Target, an NAD(P)H-dependent oxidoreductase from Actinomycetota: MRRDVNLRVAGIAGSLRVDSYNRALLAACVELAPTALTIEPFDLREVPLYDRDLEDEGFPEAVTALRSAIATADGLLIVTPETNAGLPAVTKNAVDWASRRPVPTPLDGKPALVMGATPGRLGTALAQAQLRGSLAHAGAIVLPRPQVFISAAGEKLVDGVLVDDETRERVAAALAAFAAFVVRLGPEGSP

Starting design, a 65-residue minibinder: DEEDDELEKKFREIVYKIFEAAAKGDQEKFNRAFELAKKLKYYLEDDDEDLDEIRSAISEFFAEQ

Computed backbone of the complex, before any changes:
Amino acid sequence: MRRDVNLRVAGIAGSLRVDSYNRALLAACVELAPTALTIEPFDLREVPLYDRDLEDEGFPEAVTALRSAIATADGLLIVTPETNAGLPAVTKNAVDWASRRPVPTPLDGKPALVMGATPGRLGTALAQAQLRGSLAHAGAIVLPRPQVFISAAGEKLVDGVLVDDETRERVAAALAAFAAFVVRLGPEGSP
Amino acid sequence: DEEDDELEKKFREIVYKIFEAAAKGDQEKFNRAFELAKKLKYYLEDDDEDLDEIRSAISEFFAEQ
Repeated sequence: MRRDVNLRVAGIAGSLRVDSYNRALLAACVELAPTALTIEPFDLREVPLYDRDLEDEGFPEAVTALRSAIATADGLLIVTPETNAGLPAVTKNAVDWASRRPVPTPLDGKPALVMGATPGRLGTALAQAQLRGSLAHAGAIVLPRPQVFISAAGEKLVDGVLVDDETRERVAAALAAFAAFVVRLGPEGSP
Repeated sequence: DEEDDELEKKFREIVYKIFEAAAKGDQEKFNRAFELAKKLKYYLEDDDEDLDEIRSAISEFFAEQ
């Protein structure tokens, strides 16, 4: 039975690579979301690097689309890889554009959930730390727990599919917690 | 091994402290905890750090909490 309430969440994978683990994780989140929550992926490929001159001339079309996707959503999901023990450039760039004036910005008061997958042991934890810092500074409200650190991604995300049952349960639980978080915070994250 | 499993647990504890610091805007604690977590990551992934120095740093960090 379908619920009347439908939370819309903008979903961003912090990688442009076609066979990215984090693009596969975002796809798994779309599948595993509770019925009350719809994740709408936004592709960052056409979003240019932040440039104050571009902002002053009017936002590029792809930037306007990104900002609108976040602004009209009830929540924001970012699934990020980790490079050089930190947040990848493409992920930070999306946050930078979304944080720009006019106020309220798309990020002001926006409920947010962060996750990540890596072939290594530590599940993009340091990238998520930097991302949480940037989101908090920009006025977003990041779900404090549960955290989703997916290690050994090559065993768990096979041919673009999240196959590990325990990890699927963790992702589903985080998405359910996020849906409740969005409801508790109300529509402050919506324009 | 058993030492690495314990260090992974400490890593997660330090990451939780980083997340708390991020939420509060506490830049000093963020930076200190992040640098420690980064050293621990390099040890666990590449064995590229001095274990005795890492253990000492972990002990000092948690004593200050």

The site centred on a target helix carrying Ala125, Leu126, Ala129 and Arg132. Around it lay Phe149 on a strand and the loop residues Glu82, Ala85, Arg121, Leu122 and Gln147. The binder met this surface with its first two helices. Every structure here was computed, and every binding outcome is a prediction from a modelled interface, not a measurement.

The K38M mutant was predicted to bind far more weakly than the starting design. In the binder's second helix, Lys38 had rested against target Ala85 and Leu126. Methionine keeps a long, flexible chain but lacks the charge, and with it no reliable pose emerged. Lys38 had shown no salt bridge, so its contacts did not explain the loss.

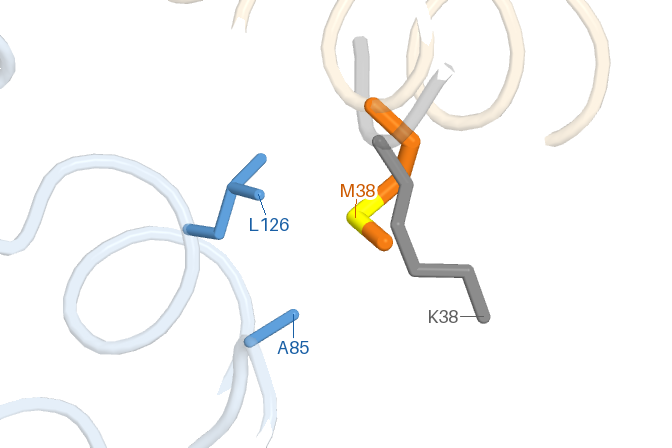
K38M beside target Ala85 and Leu126, with the old side chain gray, the new one orange and target residues blue. In every panel, a dashed line is a polar contact in that particular model; the discussion ignores those that don't recur across predictions.

With Y16H and F30V together, the modelled interaction got much weaker. In the first helix, His16 hydrogen-bonded to target Gln147, which tyrosine had only leaned on. In the second, Val30 lost the contact Phe30 had made with target Ala129, and binder Ile18 and Ala22 also left the target helix. Lost packing was a plausible cause, though the mutations were not separated.

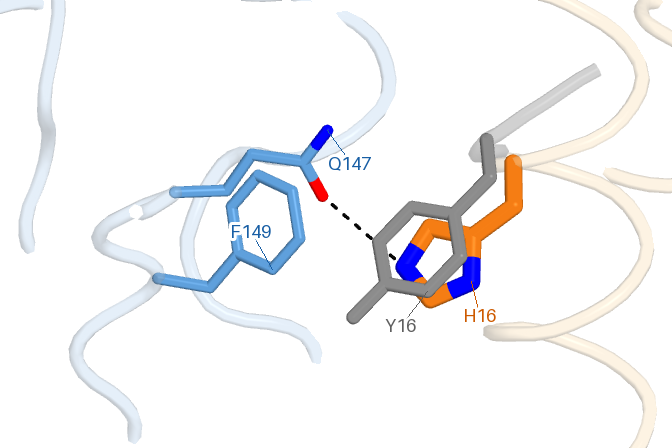
Y16H near target Gln147 and Phe149.

Pairing F11M with F34L was predicted to weaken binding sharply. Binder Phe11 had covered target Leu122, Ala125 and Leu126, while Phe34 had covered Leu126, Ala129 and Gln130. With both rings replaced by less bulky hydrophobic side chains, the binder had no dependable placement.

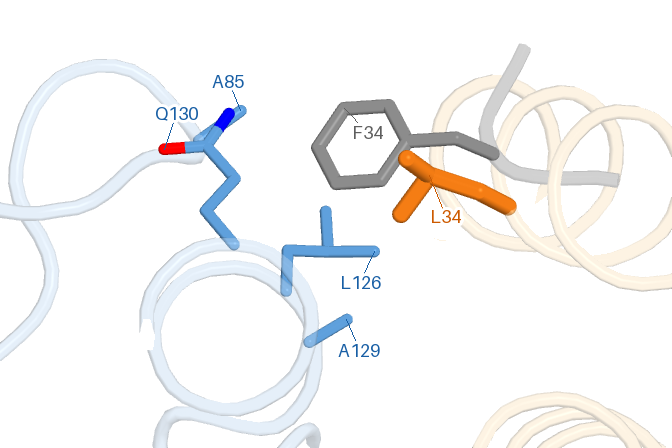
F34L with target Ala85, Leu126, Ala129 and Gln130.

Y16N with E49G made the modelled interaction stronger, and this mutant became the working design. The amide of Asn16 hydrogen-bonded to target Gln147, a natural polar partner. Binder position 49, in a loop, made no lasting target contact as either residue. Elsewhere, binder Arg12 reached target Phe149, Tyr42 met Ala85, and Glu45 hydrogen-bonded to the backbone of Arg121. Neither mutation could be credited alone, and His16 had made a similar bond in a mutant that fared poorly.

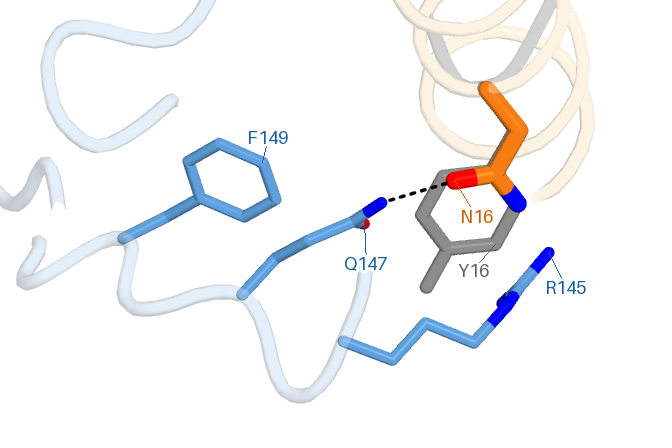
Y16N near target Arg145, Gln147 and Phe149.

F30S was predicted to weaken binding greatly relative to the new working design. Binder Phe30 had lain against target Ala129 and Gln130, whereas the small, polar serine held neither. Binder Ile18 also lost target Ala129, and Phe19 lost Gln128. Together with the earlier valine, this suggested that position 30 needed bulk to reach the target and support nearby packing.

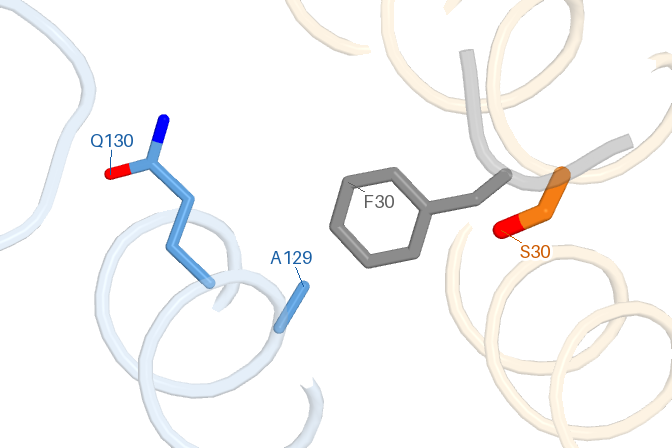
F30S opposite target Ala129 and Gln130.

The modelled interaction got much weaker with F34L alone. No convincing pose remained once leucine replaced the binder ring that had spanned target Leu126, Ala129 and Gln130. Since leucine is also hydrophobic, the size and flat face of phenylalanine probably mattered. This mutation might have been enough to account for its earlier result with F11M.

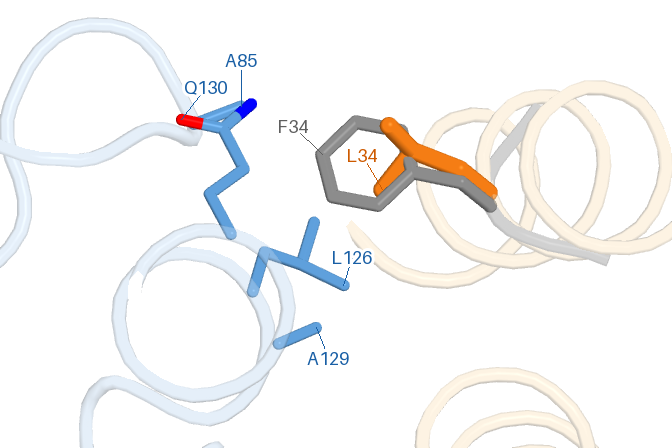
F34L beside target Ala85, Leu126, Ala129 and Gln130.

For L44N, predicted binding fell steeply. Late in the binder's second helix, Leu44 had touched target Arg121 and Leu122 and hydrogen-bonded to Arg121 through its backbone. The mutant could not be placed with confidence. Asparagine could in principle keep a backbone bond, so the loss of nonpolar surface, or its poorer fit in a helix, seemed a likelier cause.

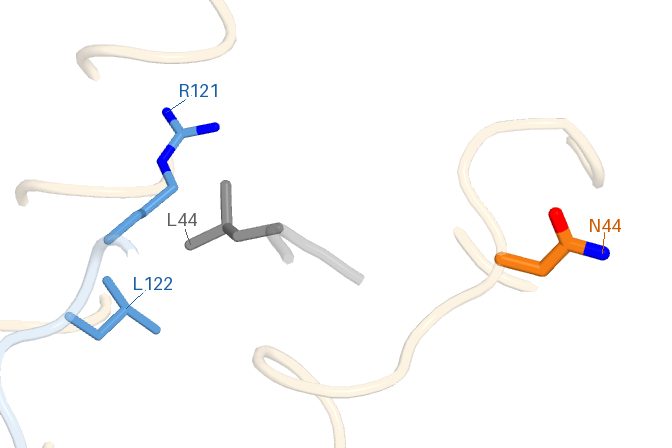
L44N laid onto the earlier design's pose, near target Arg121 and Leu122.

R12F was predicted to strengthen binding and was carried into the working design. In the binder's first helix, Arg12 had touched target Leu122 and Phe149 and hydrogen-bonded to the Leu122 backbone. Phe12 kept both neighbours without that bond, and binder Glu45 also lost its bond to the target Arg121 backbone. An aromatic ring apparently suited these hydrophobic neighbours well enough to outweigh the lost hydrogen bonds.

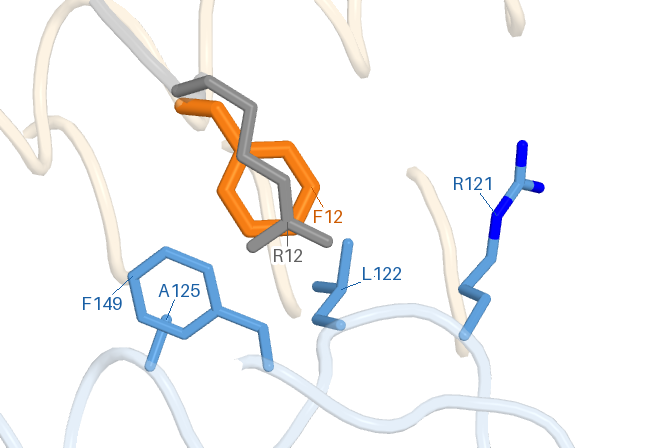
R12F among target Arg121, Leu122, Ala125 and Phe149.

With F12I, the modelled interaction got weaker. Binder Ile12 still touched target Phe149 but no longer Leu122, which binder Glu8 also left. Target Arg121 gained a salt bridge from binder Asp4 and a hydrogen bond from the Leu44 backbone, without making up the difference. The shorter, branched side chain seemed unable to span the patch as the ring had.

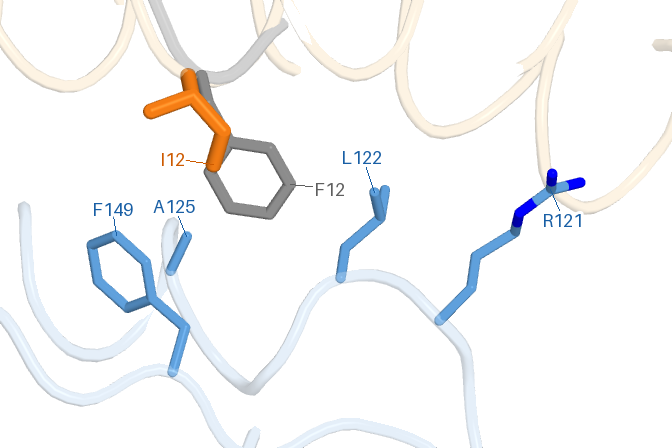
F12I among target Arg121, Leu122, Ala125 and Phe149.

S56A left predicted binding essentially unchanged and was not kept. Position 56 sat in the binder's third helix, where neither serine nor alanine had a stable contact with the target. Binder Leu44 picked up target Leu122, to no evident benefit.

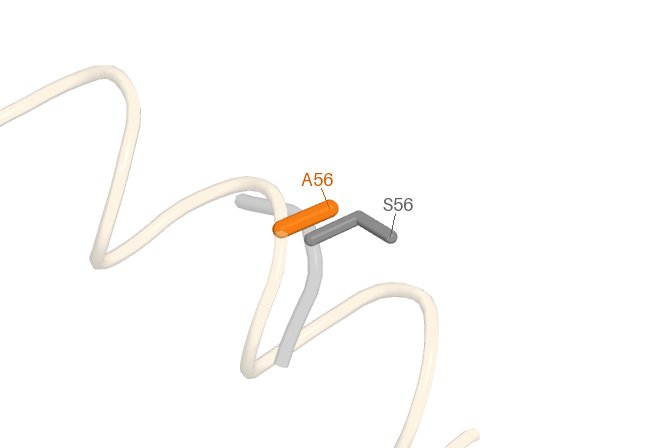
S56A, with no target residue close enough to be drawn.

Combining F11M and L44F made the modelled interaction far weaker. Binder Met11 kept target Leu122 and Leu126 but lost Ala125, while Phe44 lay against Arg121 as leucine had. Binder Glu8 and Glu45 both came away from target Leu122. Thinner coverage at position 11 was one possible cause, but the added bulk at 44 could also have contributed.

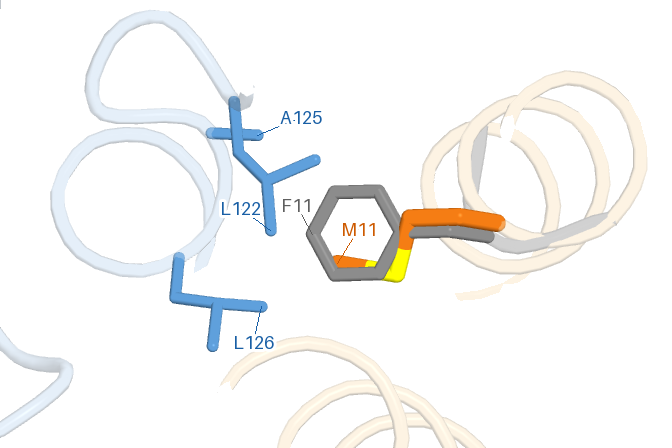
F11M facing target Leu122, Ala125 and Leu126.

A22R was predicted to weaken binding substantially. In the binder's first helix, Ala22 had fitted against target Arg132, whereas Arg22 touched Gly133 instead. Binder Ile18 lost target Ala129 and Phe19 lost Gln128. A long, positive side chain next to the target's own arginine probably brought crowding and perhaps repulsion.

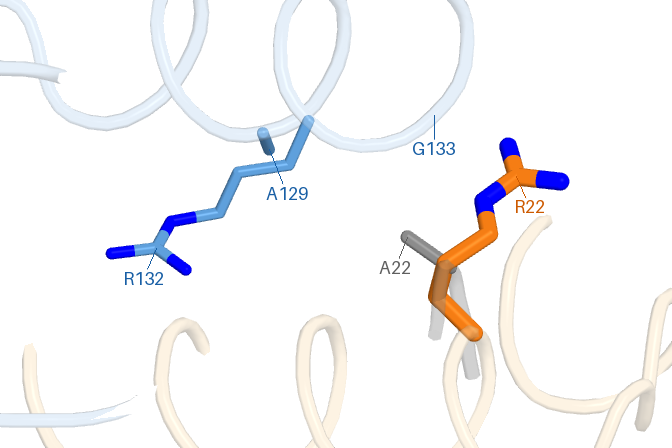
A22R near target Ala129, Arg132 and Gly133.

The double mutant D4L and K41P gave a weaker modelled interaction. Position 4, in the binder's first helix, only grazed target Arg121 before and after. Binder Lys41 had formed a salt bridge with target Glu82 and lain across Ala85, Leu122 and Leu126, of which proline kept just Leu122. Neighbouring Tyr42 and Glu45 also lost contacts. Proline may have distorted the second helix, though its effect was not isolated.

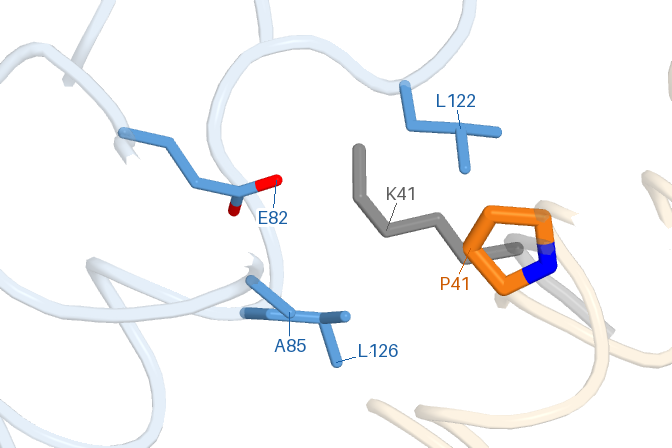
K41P with target Glu82, Ala85, Leu122 and Leu126.

F11I together with F12H was predicted to weaken binding severely. These adjacent binder phenylalanines had jointly covered target Leu122, Ala125, Leu126 and Phe149. With a smaller branched residue and a more polar ring in their place, the pose became uncertain. Poorer hydrophobic coverage was a reasonable explanation, but neither mutation could be singled out.

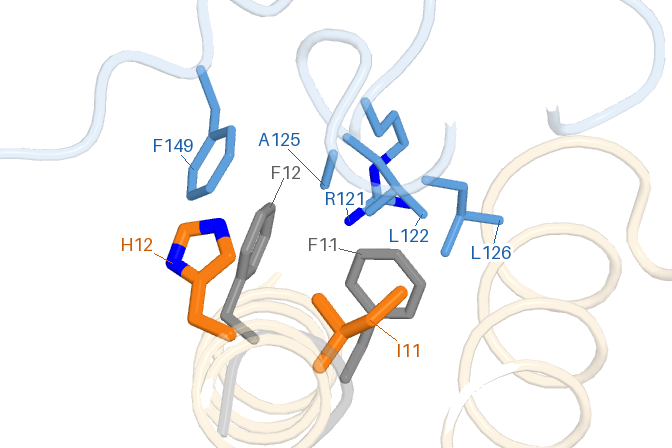
F11I and F12H near target Arg121, Leu122, Ala125, Leu126 and Phe149.

When F12M was combined with A22D, the modelled interaction got much weaker. Binder Met12 retained target Leu122 and Phe149, but Asp22 only brushed Arg132 and Gly133, forming no salt bridge despite its complementary charge. As with A22R, binder Ile18 lost target Ala129 and Phe19 lost Gln128. That recurrence suggested position 22 had little room for a larger, charged residue, although methionine may have shared in the loss.

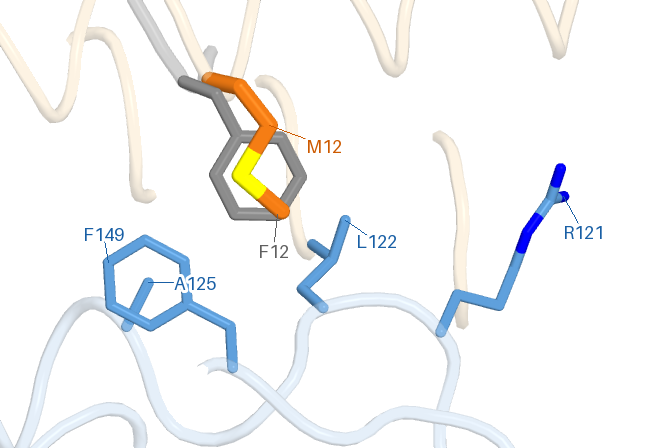
F12M among target Arg121, Leu122, Ala125 and Phe149.

V15I with K41H left the modelled interaction about as strong as before, and the working design stayed as it was. Binder Ile15 touched target Ala125 and Phe149 just as valine had. His41 kept target Leu122 and Leu126 but gave up Ala85 and the Glu82 salt bridge, while binder Asp4 and Glu45 gained polar contacts with target Arg121. The Glu82 bridge thus appeared dispensable here, though other changes may have offset its loss.

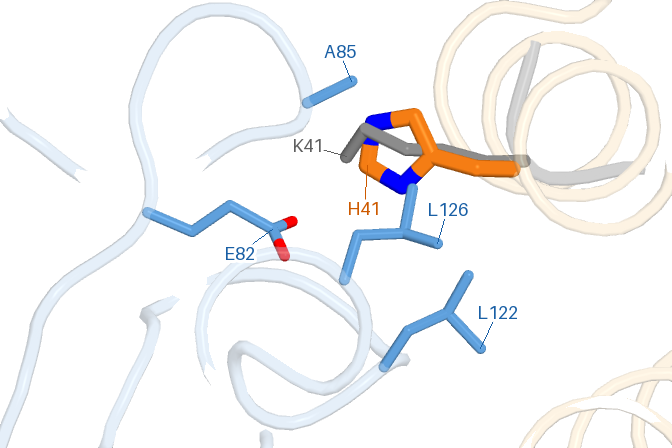
K41H with target Glu82, Ala85, Leu122 and Leu126.

The best design overall carried R12F, Y16N and E49G. It was predicted to bind far more strongly than the starting design, with a confidently modelled interface.

Final design: DEEDDELEKKFFEIVNKIFEAAAKGDQEKFNRAFELAKKLKYYLEDDDGDLDEIRSAISEFFAEQ

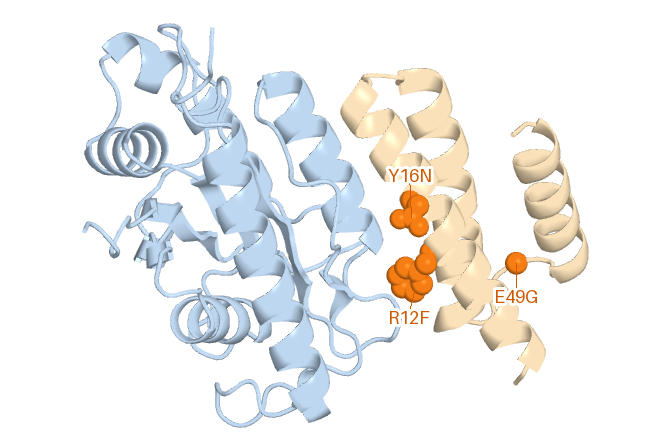
The whole final complex, with the target pale blue, the binder pale orange and the side chains that differ from the start as orange spheres.

The predictions favoured broad aromatic coverage of the target helix and the hydrophobic patch beside it. Single mutations supported phenylalanine at binder position 12, against target Leu122 and Phe149, and at positions 30 and 34, over Ala129 and its neighbours. Phe11 looked important too, but was only changed alongside other residues. Phe19, which reached from the target helix to Phe149, was never varied.

Around this core, the predictions favoured a small alanine at binder position 22 against target Arg132, lysine at 38, and leucine at 44 beside Arg121. Asn16 offered target Gln147 a polar partner, though its benefit was never separated from that of Gly49. Isoleucine at 15 with histidine at 41 was tolerated, as was alanine at 56. The changes to avoid were smaller side chains in place of the aromatic rings, larger charged residues at 22, methionine at 38, asparagine at 44 and probably proline within the second helix. Added polar contacts with target Arg121 did not rescue predicted binding when packing in the core was lost.